# Design review: a minibinder against a MarR family regulator

The target is a MarR family winged helix-turn-helix transcriptional regulator from Pseudomonadota, possibly one domain of it: MIQHVPYWSYVVLPALLRRARTTYGDAMRKALAAVGCEDMPRNGLYVVGALSHGDLKLGDIIAQLGVSKQAGGQLVDALVLRGYVERAVDPEDRRRFVLTLTDRGRRAAAAQAIARDAIDEELIERLGEDKVMHAREVLGTLIDLRREGADAGQ

The starting binder, 92 residues long: MTYEEADKRLDEIQKEVDEAAKEANPDLFGYLDELQKLHTFYKEFQADLWKEYKEEEDEEKKAAIKKEIKKIVARRRRVLKVAKQVIKEGNQ

A model of the two together, with the target as the first chain:
């Protein structure tokens, strides 16, 4: 008897990761729209998410998101224009700026975090905490493999 | 923040949201940042308890830790329910 095979058993892992990421992106954008933050630039939610953990410089955002300096600068400019982010004088170098969330930015950060956390809770309810933890270990290992490759000069 | 302070604050937010939702123009979205921070607090508290569980050898103490984790899971999920309520009612 031929068993039914779940699609994820034959979809290559990189394609599976890309498709699975869309579930989080869609949920976060829906939450942003629901709280009046529909004008969030496409990659802006990742900047806002990063800033929710503390103030950052443009260079930190570039490094964390893997974008060019030009793309990062344009994205930050759009976030400032739309009232999610503001520039504050860097207390360690008054010729530079740090990026901080506005009140609107904090509302957006919270809304998207809540949406992301709700998906995580749904996974836990369906699969149990153990399976979700193992999935996190797989993803963490993938991240470490890239970091170790970058540190290959050891 | 202590676990007891977080529990008290979550219950207060629930009551405040219920009362504010009766107003003609409720300002509910202000609660989202605090709710997100409470969810993070419960997640971190739960993670600390799982570490204690892993290190504990006494089966009665392990069972007590697991029972406490179940309470925290319920509170964590309650935060998300309140946040969904805030988003839904603030959007009206």
């Amino acid at each position: 008897m031929i068993q039914h095979v779940p699609y994820w058993s034959y979809v290559v892992l990189p394609a599976l990761l890309r498709r699975a990421r869309t579930t989080y992106g869609d949920a976060m954008r829906k939450a942003l729209a629901a709280v009046g933050c529909e004008d969030m630039p496409r990659n802006g939610l990742y900047v806002v998410g990063a800033l929710s953990h503390g103030d950052l410089k443009l260079g930190d955002i570039i490094a964390q998101l893997g974008v060019s300096k030009q793309a990062g600068g344009q994205l930050v400019d759009a976030l400032v224009l739309r009232g999610y982010v503001e520039r504050a004088v860097d207390p360690e170098d008054r010729r530079r700026f740090v990026l901080t969330l506005t009140d609107r930015g904090r509302r957006a950060a919270a809304a998207q975090a809540i949406a992301r956390d709700a998906i995580d809770e749904e996974l836990i309810e369906r699969l149990g905490e153990d399976k979700v933890m193992h999935a996190r270990e797989v993803l963490g290992t993938l991240i470490d493999l890239r970091r170790e490759g970058a540190d290959a000069g050891q | 923040m202590t676990y007891e302070e977080a529990d008290k604050r979550l219950d207060e937010i629930q009551k405040e949201v219920d009362e504010a939702a009766k107003e003609a123009n409720p300002d509910l979205f202000g609660y989202l940042d605090e709710l997100q921070k409470l969810h993070t607090f419960y997640k971190e508290f739960q993670a600390d308890l799982w570490k204690e569980y892993k290190e504990e050898e006494d089966e009665e103490k392990k069972a007590a830790i697991k029972k406490e984790i179940k309470k925290i899971v319920a509170r964590r999920r309650r935060v998300l329910k309140v946040a969904k309520q805030v988003i839904k009612e603030g959007n009206q």

The site is a helical surface, largely nonpolar at one end and acidic at the other, which the binder meets with its helices 2 and 3. At the first end, binder Phe29 rests against target Val35 and Arg107, Gln36 against Ala110 and Ala113, and Leu32 and Ala83 against Ile114. In the middle, binder His39 hydrogen-bonds to Asp117, Leu80 covers Asp117 and Glu121, and Arg76 and Arg77 form salt bridges with Glu121. At the far end, binder Gln46 and Trp50 hydrogen-bond to Glu129.

Nothing here is measured: both structures and outcomes come from computation. Every mutation is in the binder, and residues numbered above 100 always belong to the target. Each candidate is built on and compared with the baseline, the best design so far.

1. Binding under Phe29→Trp + Leu32→Phe + Asp33→Gln is predicted to be severely impaired. Phe29 and Leu32 sit against target Val35, Arg107 and Ile114, while Asp33 grazes Arg106 and Ala110. The candidate cannot be placed on the target with confidence, so its contacts are unknown. Two larger side chains may crowd this end, and a negative charge near Arg106 is gone, but these effects cannot be separated. The starting design remains the baseline.

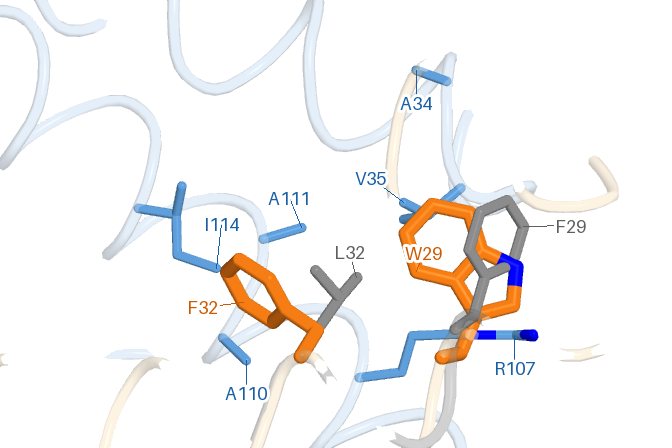
Leu32→Phe and Phe29→Trp laid onto the earlier pose near target Val35, Arg107 and Ile114, with old side chains gray, new ones orange and target residues blue. Each close-up shows one of several predicted models, with close polar atoms joined by dashes; the discussion ignores those that don't recur across predictions.

2. Were the binder to take on Gly30→Asn + Val73→His + Ala83→Gly, the predicted result would be an improvement in binding. Val73, on helix 3, only brushes Glu129, whereas histidine hydrogen-bonds to Glu121 and lies against it and Ile124. A polar ring suits this mix of carboxylate and hydrocarbon and plausibly contributes. Gly83 keeps little of alanine's contact with Ile114, but binder Ile87 now settles against Ile114 and Ala111. Position 30 stays off the target, Leu32 loosens from Ile114, and Arg76 loses its salt bridge. All three mutations enter the baseline.

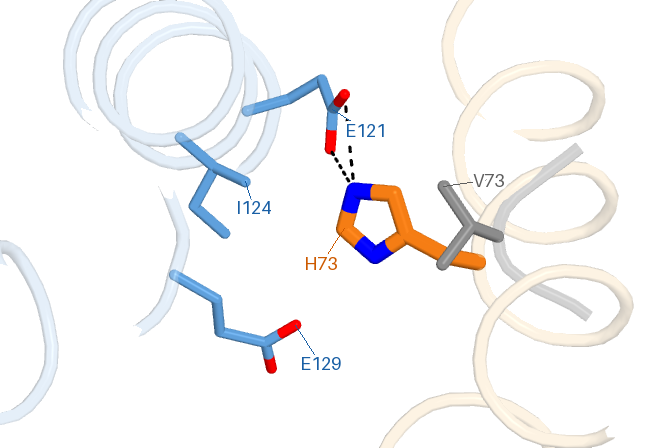
Val73→His with target Glu121, Ile124 and Glu129.

3. Predicted binding after Tyr3→Lys + Phe29→Lys + Trp50→Phe is far worse than the baseline's. The binder takes a different pose. Lys29 gives up phenylalanine's contacts with target Val35 and Arg107, and Phe50, lacking tryptophan's ring NH, loses both the hydrogen bond and the packing with Glu129. Position 3 is outside the interface either way. Weakening both ends at once probably explains the move, and the candidate is dropped.

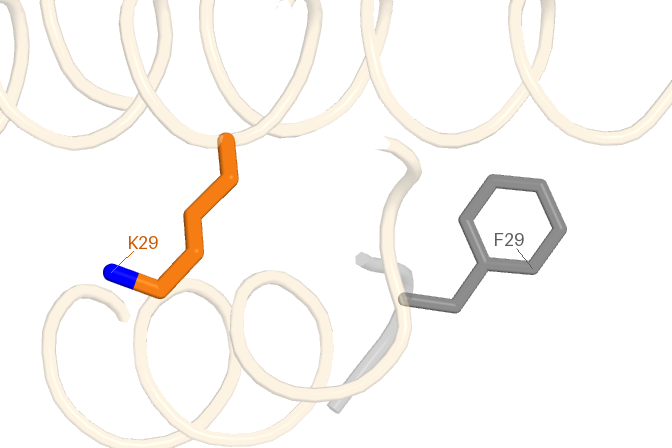
Phe29→Lys with the old binder laid onto the new pose, and no target residue near enough to draw.

4. Binding under Phe29→Leu + Gln46→Gly is predicted to be badly impaired. Leucine still reaches target Val35 and Arg107, but glycine cannot keep Gln46's hydrogen bond to Glu129. The neighboring contacts rearrange: Trp50 loses its bond to Glu129 and touches Asp130, His73 bonds to Glu129, and Arg77 loses its salt bridge with Glu121. Glycine also tends to destabilize a helix, which may add to the cost. The baseline stands.

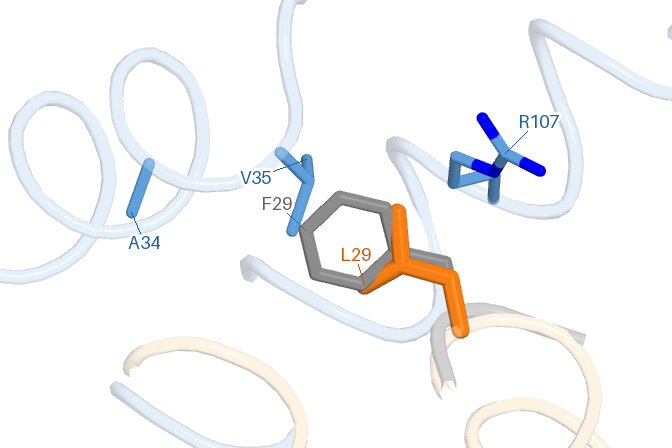
Phe29→Leu with target Ala34, Val35 and Arg107.

5. With Leu32→Ile + Trp50→Phe + Arg77→Phe, the expected result is a large loss of binding. No reliable pose emerges. In the baseline, Leu32 lightly touches the patch around Ala110 and Ile114, Trp50 bonds to Glu129, and Arg77 pairs with Glu121. Phenylalanine can make neither polar interaction, so the acidic surface presumably goes short of partners. None of the three is kept.

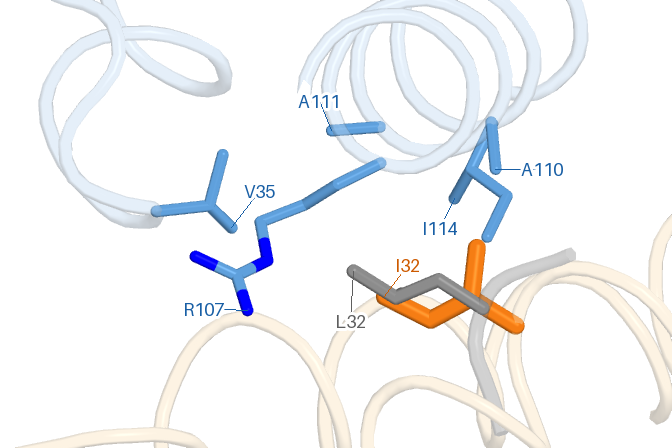
Leu32→Ile with target Val35, Arg107, Ala110, Ala111 and Ile114.

6. Modelled binding after Gln36→Arg + Arg77→Glu + Leu80→Val falls far below that of the baseline. Arg36 keeps glutamine's contacts with Ala110 and Ala113. Glu77, however, sets a negative charge beside Glu121 in place of a salt bridge, and the shorter Val80 touches Asp117 and Ala118 but no longer Ile114 or Glu121. The pose shifts, and His73 stops leaning on Glu121. Charge repulsion and poorer central packing are both likely costs, and the baseline is unchanged.

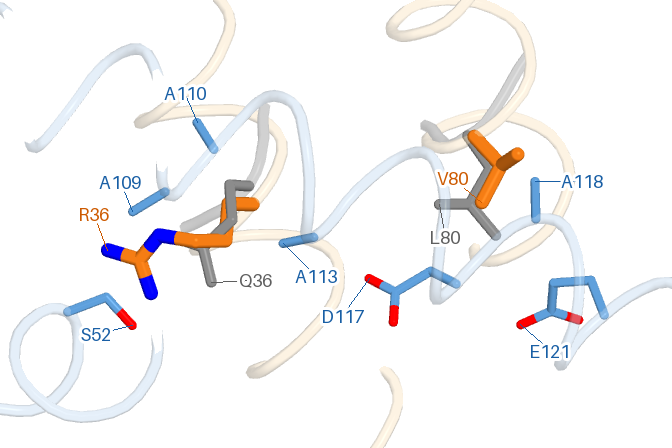
Leu80→Val and Gln36→Arg with target Ala110, Ala113, Asp117, Ala118 and Glu121.

7. Binding under Gln36→Lys + His39→Phe + Asn91→Gln is predicted to be roughly preserved. Lys36 lies across Ala110 and Ala113 as glutamine does, and Gln91, in a loop, keeps the contact with target Ala34. Phe39 still touches Asp117 but cannot hydrogen-bond to it, suggesting that this bond is dispensable here. The salt bridge with Glu121 passes from Arg77 to Arg76, so the two may be able to cover for each other. The mutations are not adopted.

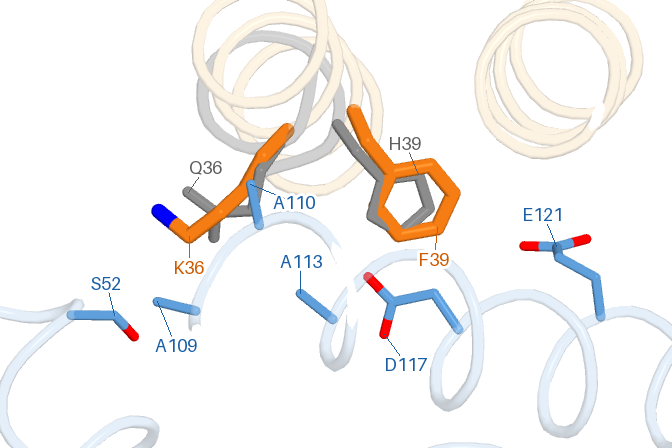
Gln36→Lys and His39→Phe with target Ala110, Ala113, Asp117 and Glu121.

8. Were the binder to adopt Phe29→Tyr + Leu32→Ile + Trp50→Phe, the prediction would be a steep loss of binding. Tyr29 retains the contacts with target Val35 and Arg107, and Ile32 presses against Val35, Ala110 and Ala111, while binder Ile87 loses Val35 and Ala111. The branched Ile32 may therefore be competing with Ile87 for space. At the far end, Phe50 again leaves the target, and Gln46 loses its bond to Glu129. The candidate is set aside.

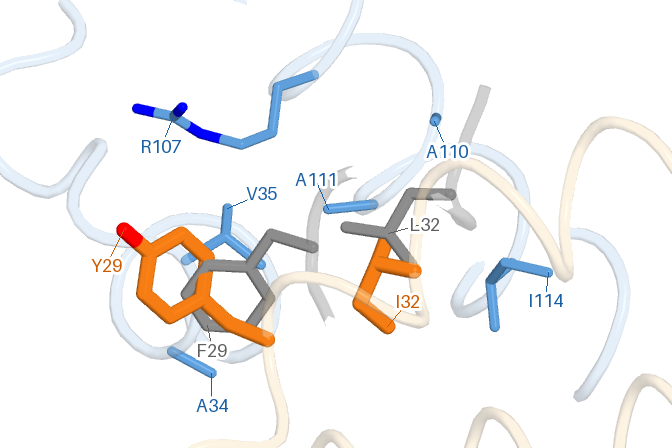
Leu32→Ile and Phe29→Tyr with target Val35, Arg107, Ala110, Ala111 and Ile114.

9. Predicted binding after Leu35→Phe + Gln36→Asn + Arg77→Tyr is worse than the baseline's. Binder position 35 only skims Ile114 with either side chain. Asn36, one carbon shorter than glutamine, reaches Ala110 but not Ala113. Tyr77 trades the salt bridge with Glu121 for a faint contact with Glu125, and both Gln46 and Trp50 lose their bonds to Glu129. The thinner polar network is a plausible cause, and the baseline holds.

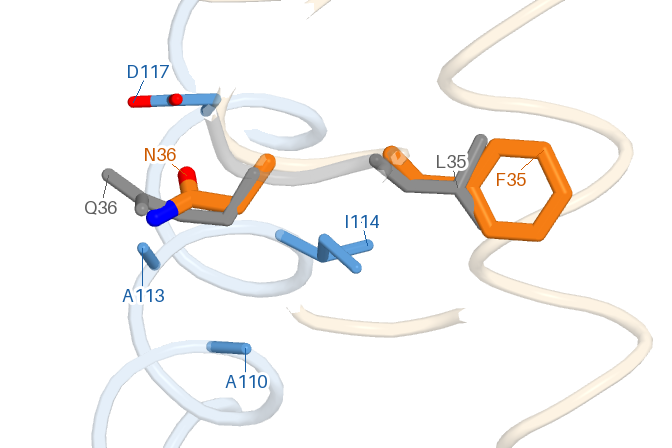
Gln36→Asn and Leu35→Phe with target Ala110, Ala113, Ile114 and Asp117.

10. Binding under Asp33→Glu + His39→Ser is predicted to be improved. Glutamate's extra carbon turns a glancing contact with Arg106 into a steady one, with a complementary charge. Ser39 keeps the hydrogen bond to Asp117 with much less bulk, and binder Arg76 now lies against Asp117 and forms a salt bridge with it, perhaps using the space histidine vacates. His73 also gains a bond to Glu129. Either mutation could account for the gain, and both join the baseline.

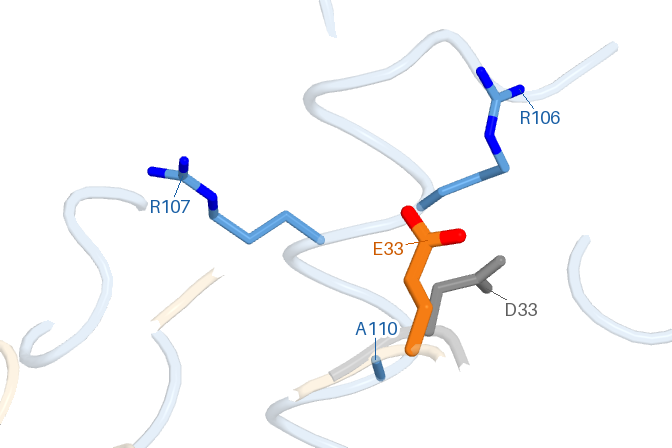
Asp33→Glu with target Arg106, Arg107 and Ala110.

11. With Leu32→Val + Lys84→Gly, the computed result is a large loss of binding. Val32 sits against Ala110 and Ala111, where leucine makes lighter but wider contact. Gly84 loses lysine's slight touch on Ala118. Toward the center, Ser39's bond to Asp117 disappears, as does the packing of His73 and Arg76 against Glu121. The local changes hardly explain so large a fall, though consecutive glycines at 83 and 84 may weaken helix 3. Neither mutation is kept.

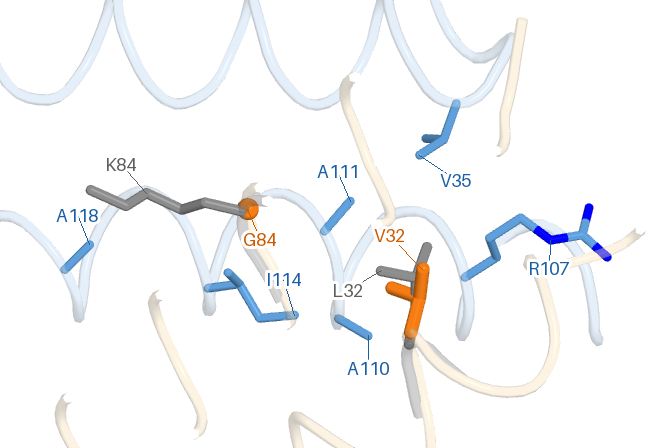
Leu32→Val and Lys84→Gly with target Val35, Ala110, Ala111, Ile114 and Ala118.

12. Expected binding after Glu33→Met + Ile69→Phe + Leu80→Val is weaker than the baseline's. Met33 still touches Arg106 but offers it no opposite charge, and Val80 again falls short of Ile114 and Glu121. Phe69 gains contact with Glu129 and Met133, binder Lys43 pairs with Asp117, and Trp50 moves from Glu129 toward Asp130 and Glu137. These additions apparently do not offset the losses, which include His73's bond to Glu129. The baseline stays.

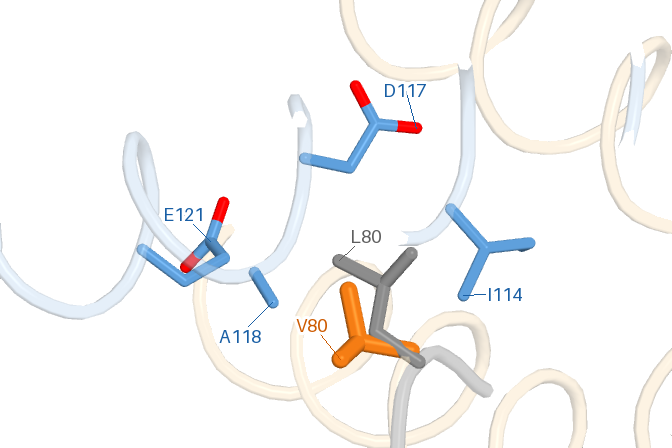
Leu80→Val with target Ile114, Asp117, Ala118 and Glu121.

13. Binding under Phe29→Met + Gln46→Tyr + Ile87→Tyr is predicted to be about unchanged. Met29 keeps the contacts with target Val35 and Arg107, so a ring is apparently not essential there. Tyr46 hydrogen-bonds to Glu121, which glutamine only brushes in this baseline. Tyr87 still covers target Ala31, Val35 and Ile114, exchanging Ala111 for Ala34, and binder Asn91 bonds to the Ala34 backbone. The new hydrogen bonds bring no net gain, and the candidate is not carried forward.

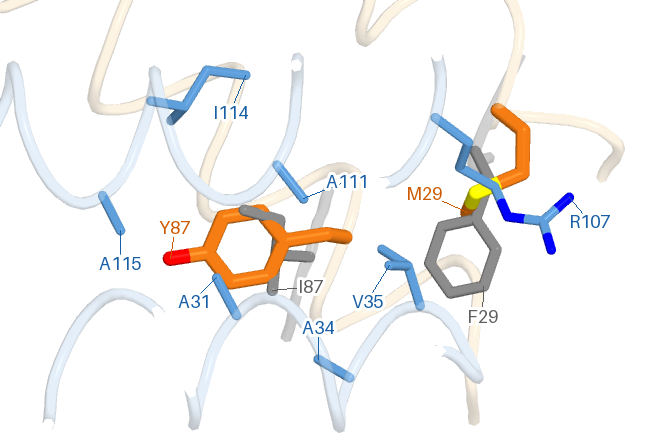
Ile87→Tyr and Phe29→Met with target Ala31, Ala34, Val35, Arg107 and Ile114.

14. Were the binder to take on Lys51→Tyr + Tyr53→Lys + Lys70→Gln, the predicted result would be better binding. None of these positions has a stable target contact in the baseline. Now Tyr51 lays its ring against Met133 and hydrogen-bonds to Glu137, while Lys53 forms salt bridges with Glu129 and Asp130. Gln70 stays off the target. Trp50 moves from Glu129 to Asp130, His73 releases Glu129, and binder Lys43 comes near the similarly charged Arg136. Extending helix 2's contacts across the acidic end probably outweighs those costs. This candidate becomes the baseline.

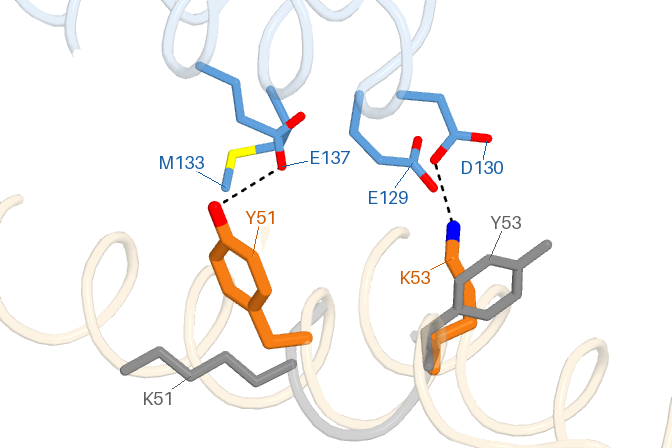
Lys51→Tyr and Tyr53→Lys, with the old binder laid onto the new pose, beside target Glu129, Asp130, Met133 and Glu137.

15. Predicted binding after Ile13→Leu + Ala21→Ile + Val82→Ile is on par with the baseline's. Positions 13 and 21 are on helix 1 and position 82 on helix 3, and none engages the target before or after. Leu32 regains firm contact with Ile114, without evident benefit. These nonpolar exchanges away from the interface seem tolerated, but they are not retained.

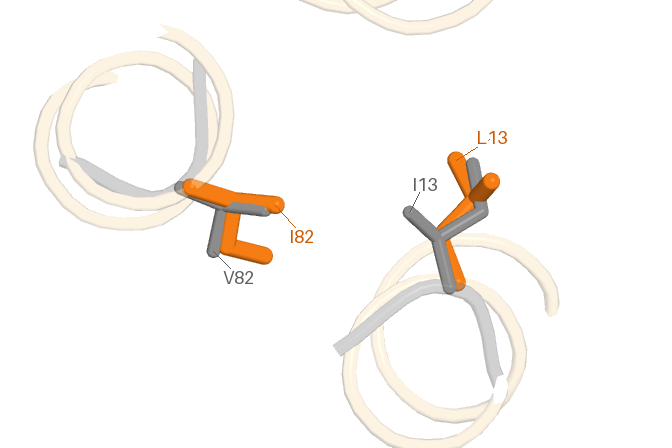
Ile13→Leu and Val82→Ile, with no target residue near enough to draw.

16. Binding under Tyr51→Glu + Arg77→Phe is predicted to be impaired. Glu51 gives up tyrosine's contact with Met133 and its bond to Glu137, facing that carboxylate with another negative charge. Phe77 merely grazes Glu121, where arginine forms a salt bridge. Trp50's packing against Asp130 and Arg76's against Asp117 also go. Both mutations remove a partner for an acidic residue, which probably explains the decline, and neither is adopted.

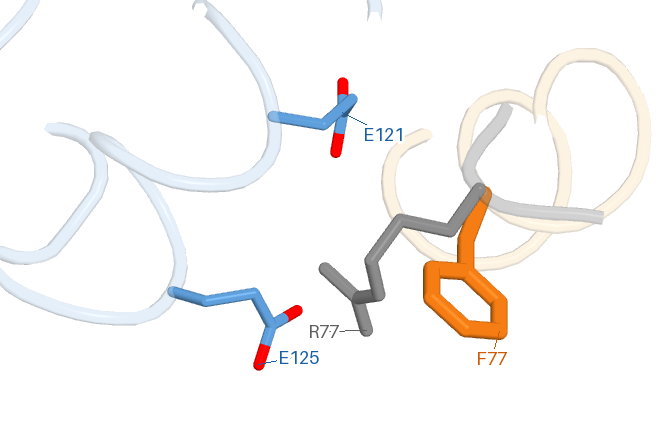
Arg77→Phe with target Glu121 and Glu125.

The best design overall is candidate 14, which has a confidently modelled interface and is predicted to bind far better than the start. It carries Gly30→Asn + Asp33→Glu + His39→Ser + Lys51→Tyr + Tyr53→Lys + Lys70→Gln + Val73→His + Ala83→Gly.

Its sequence: MTYEEADKRLDEIQKEVDEAAKEANPDLFNYLEELQKLSTFYKEFQADLWYEKKEEEDEEKKAAIKKEIQKIHARRRRVLKVGKQVIKEGNQ

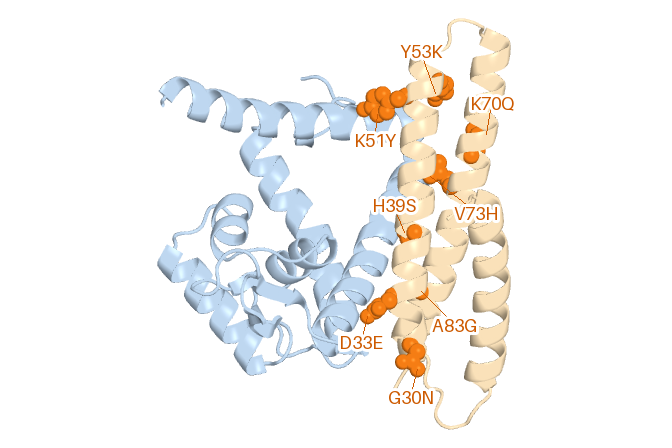
The whole final complex, with the target pale blue, the binder pale orange and the side chains that differ from the start as orange spheres.

Because the mutations come in groups, preferences at single positions are inferences. At the nonpolar end, the predictions favor Phe29 against target Val35 and Arg107, and Ile87 over target Ala31, Val35, Ala111 and Ile114, with Met29 and Tyr87 tolerated in one combination. They also favor an acidic Glu33 to pair with Arg106, and glutamine or lysine at 36 to span Ala110 and Ala113. Leu32 is worth keeping despite its light contacts, since every candidate replacing it is predicted to bind far worse.

In the center, they favor Leu80 across Ile114, Asp117 and Glu121, surrounded by donors and positive charges: a small Ser39 for Asp117, His73 and Arg77 for Glu121, and Arg76 for both. At the far end, they favor rings that can also donate a hydrogen bond, with Trp50 at Asp130, Met133 and His134, and Tyr51 at Met133 and Glu137. Beside these, Lys53 pairs with Glu129 and Asp130, and Lys54 with Glu137.

The predictions argue against acidic residues at 51 or 77, aromatic replacements for Arg77, phenylalanine at 50, valine at 80, and glycine at 46 or 84. Overall, they favor a binder that covers the target's nonpolar patch without crowding it and meets its run of carboxylates with positive charges and hydrogen-bond donors.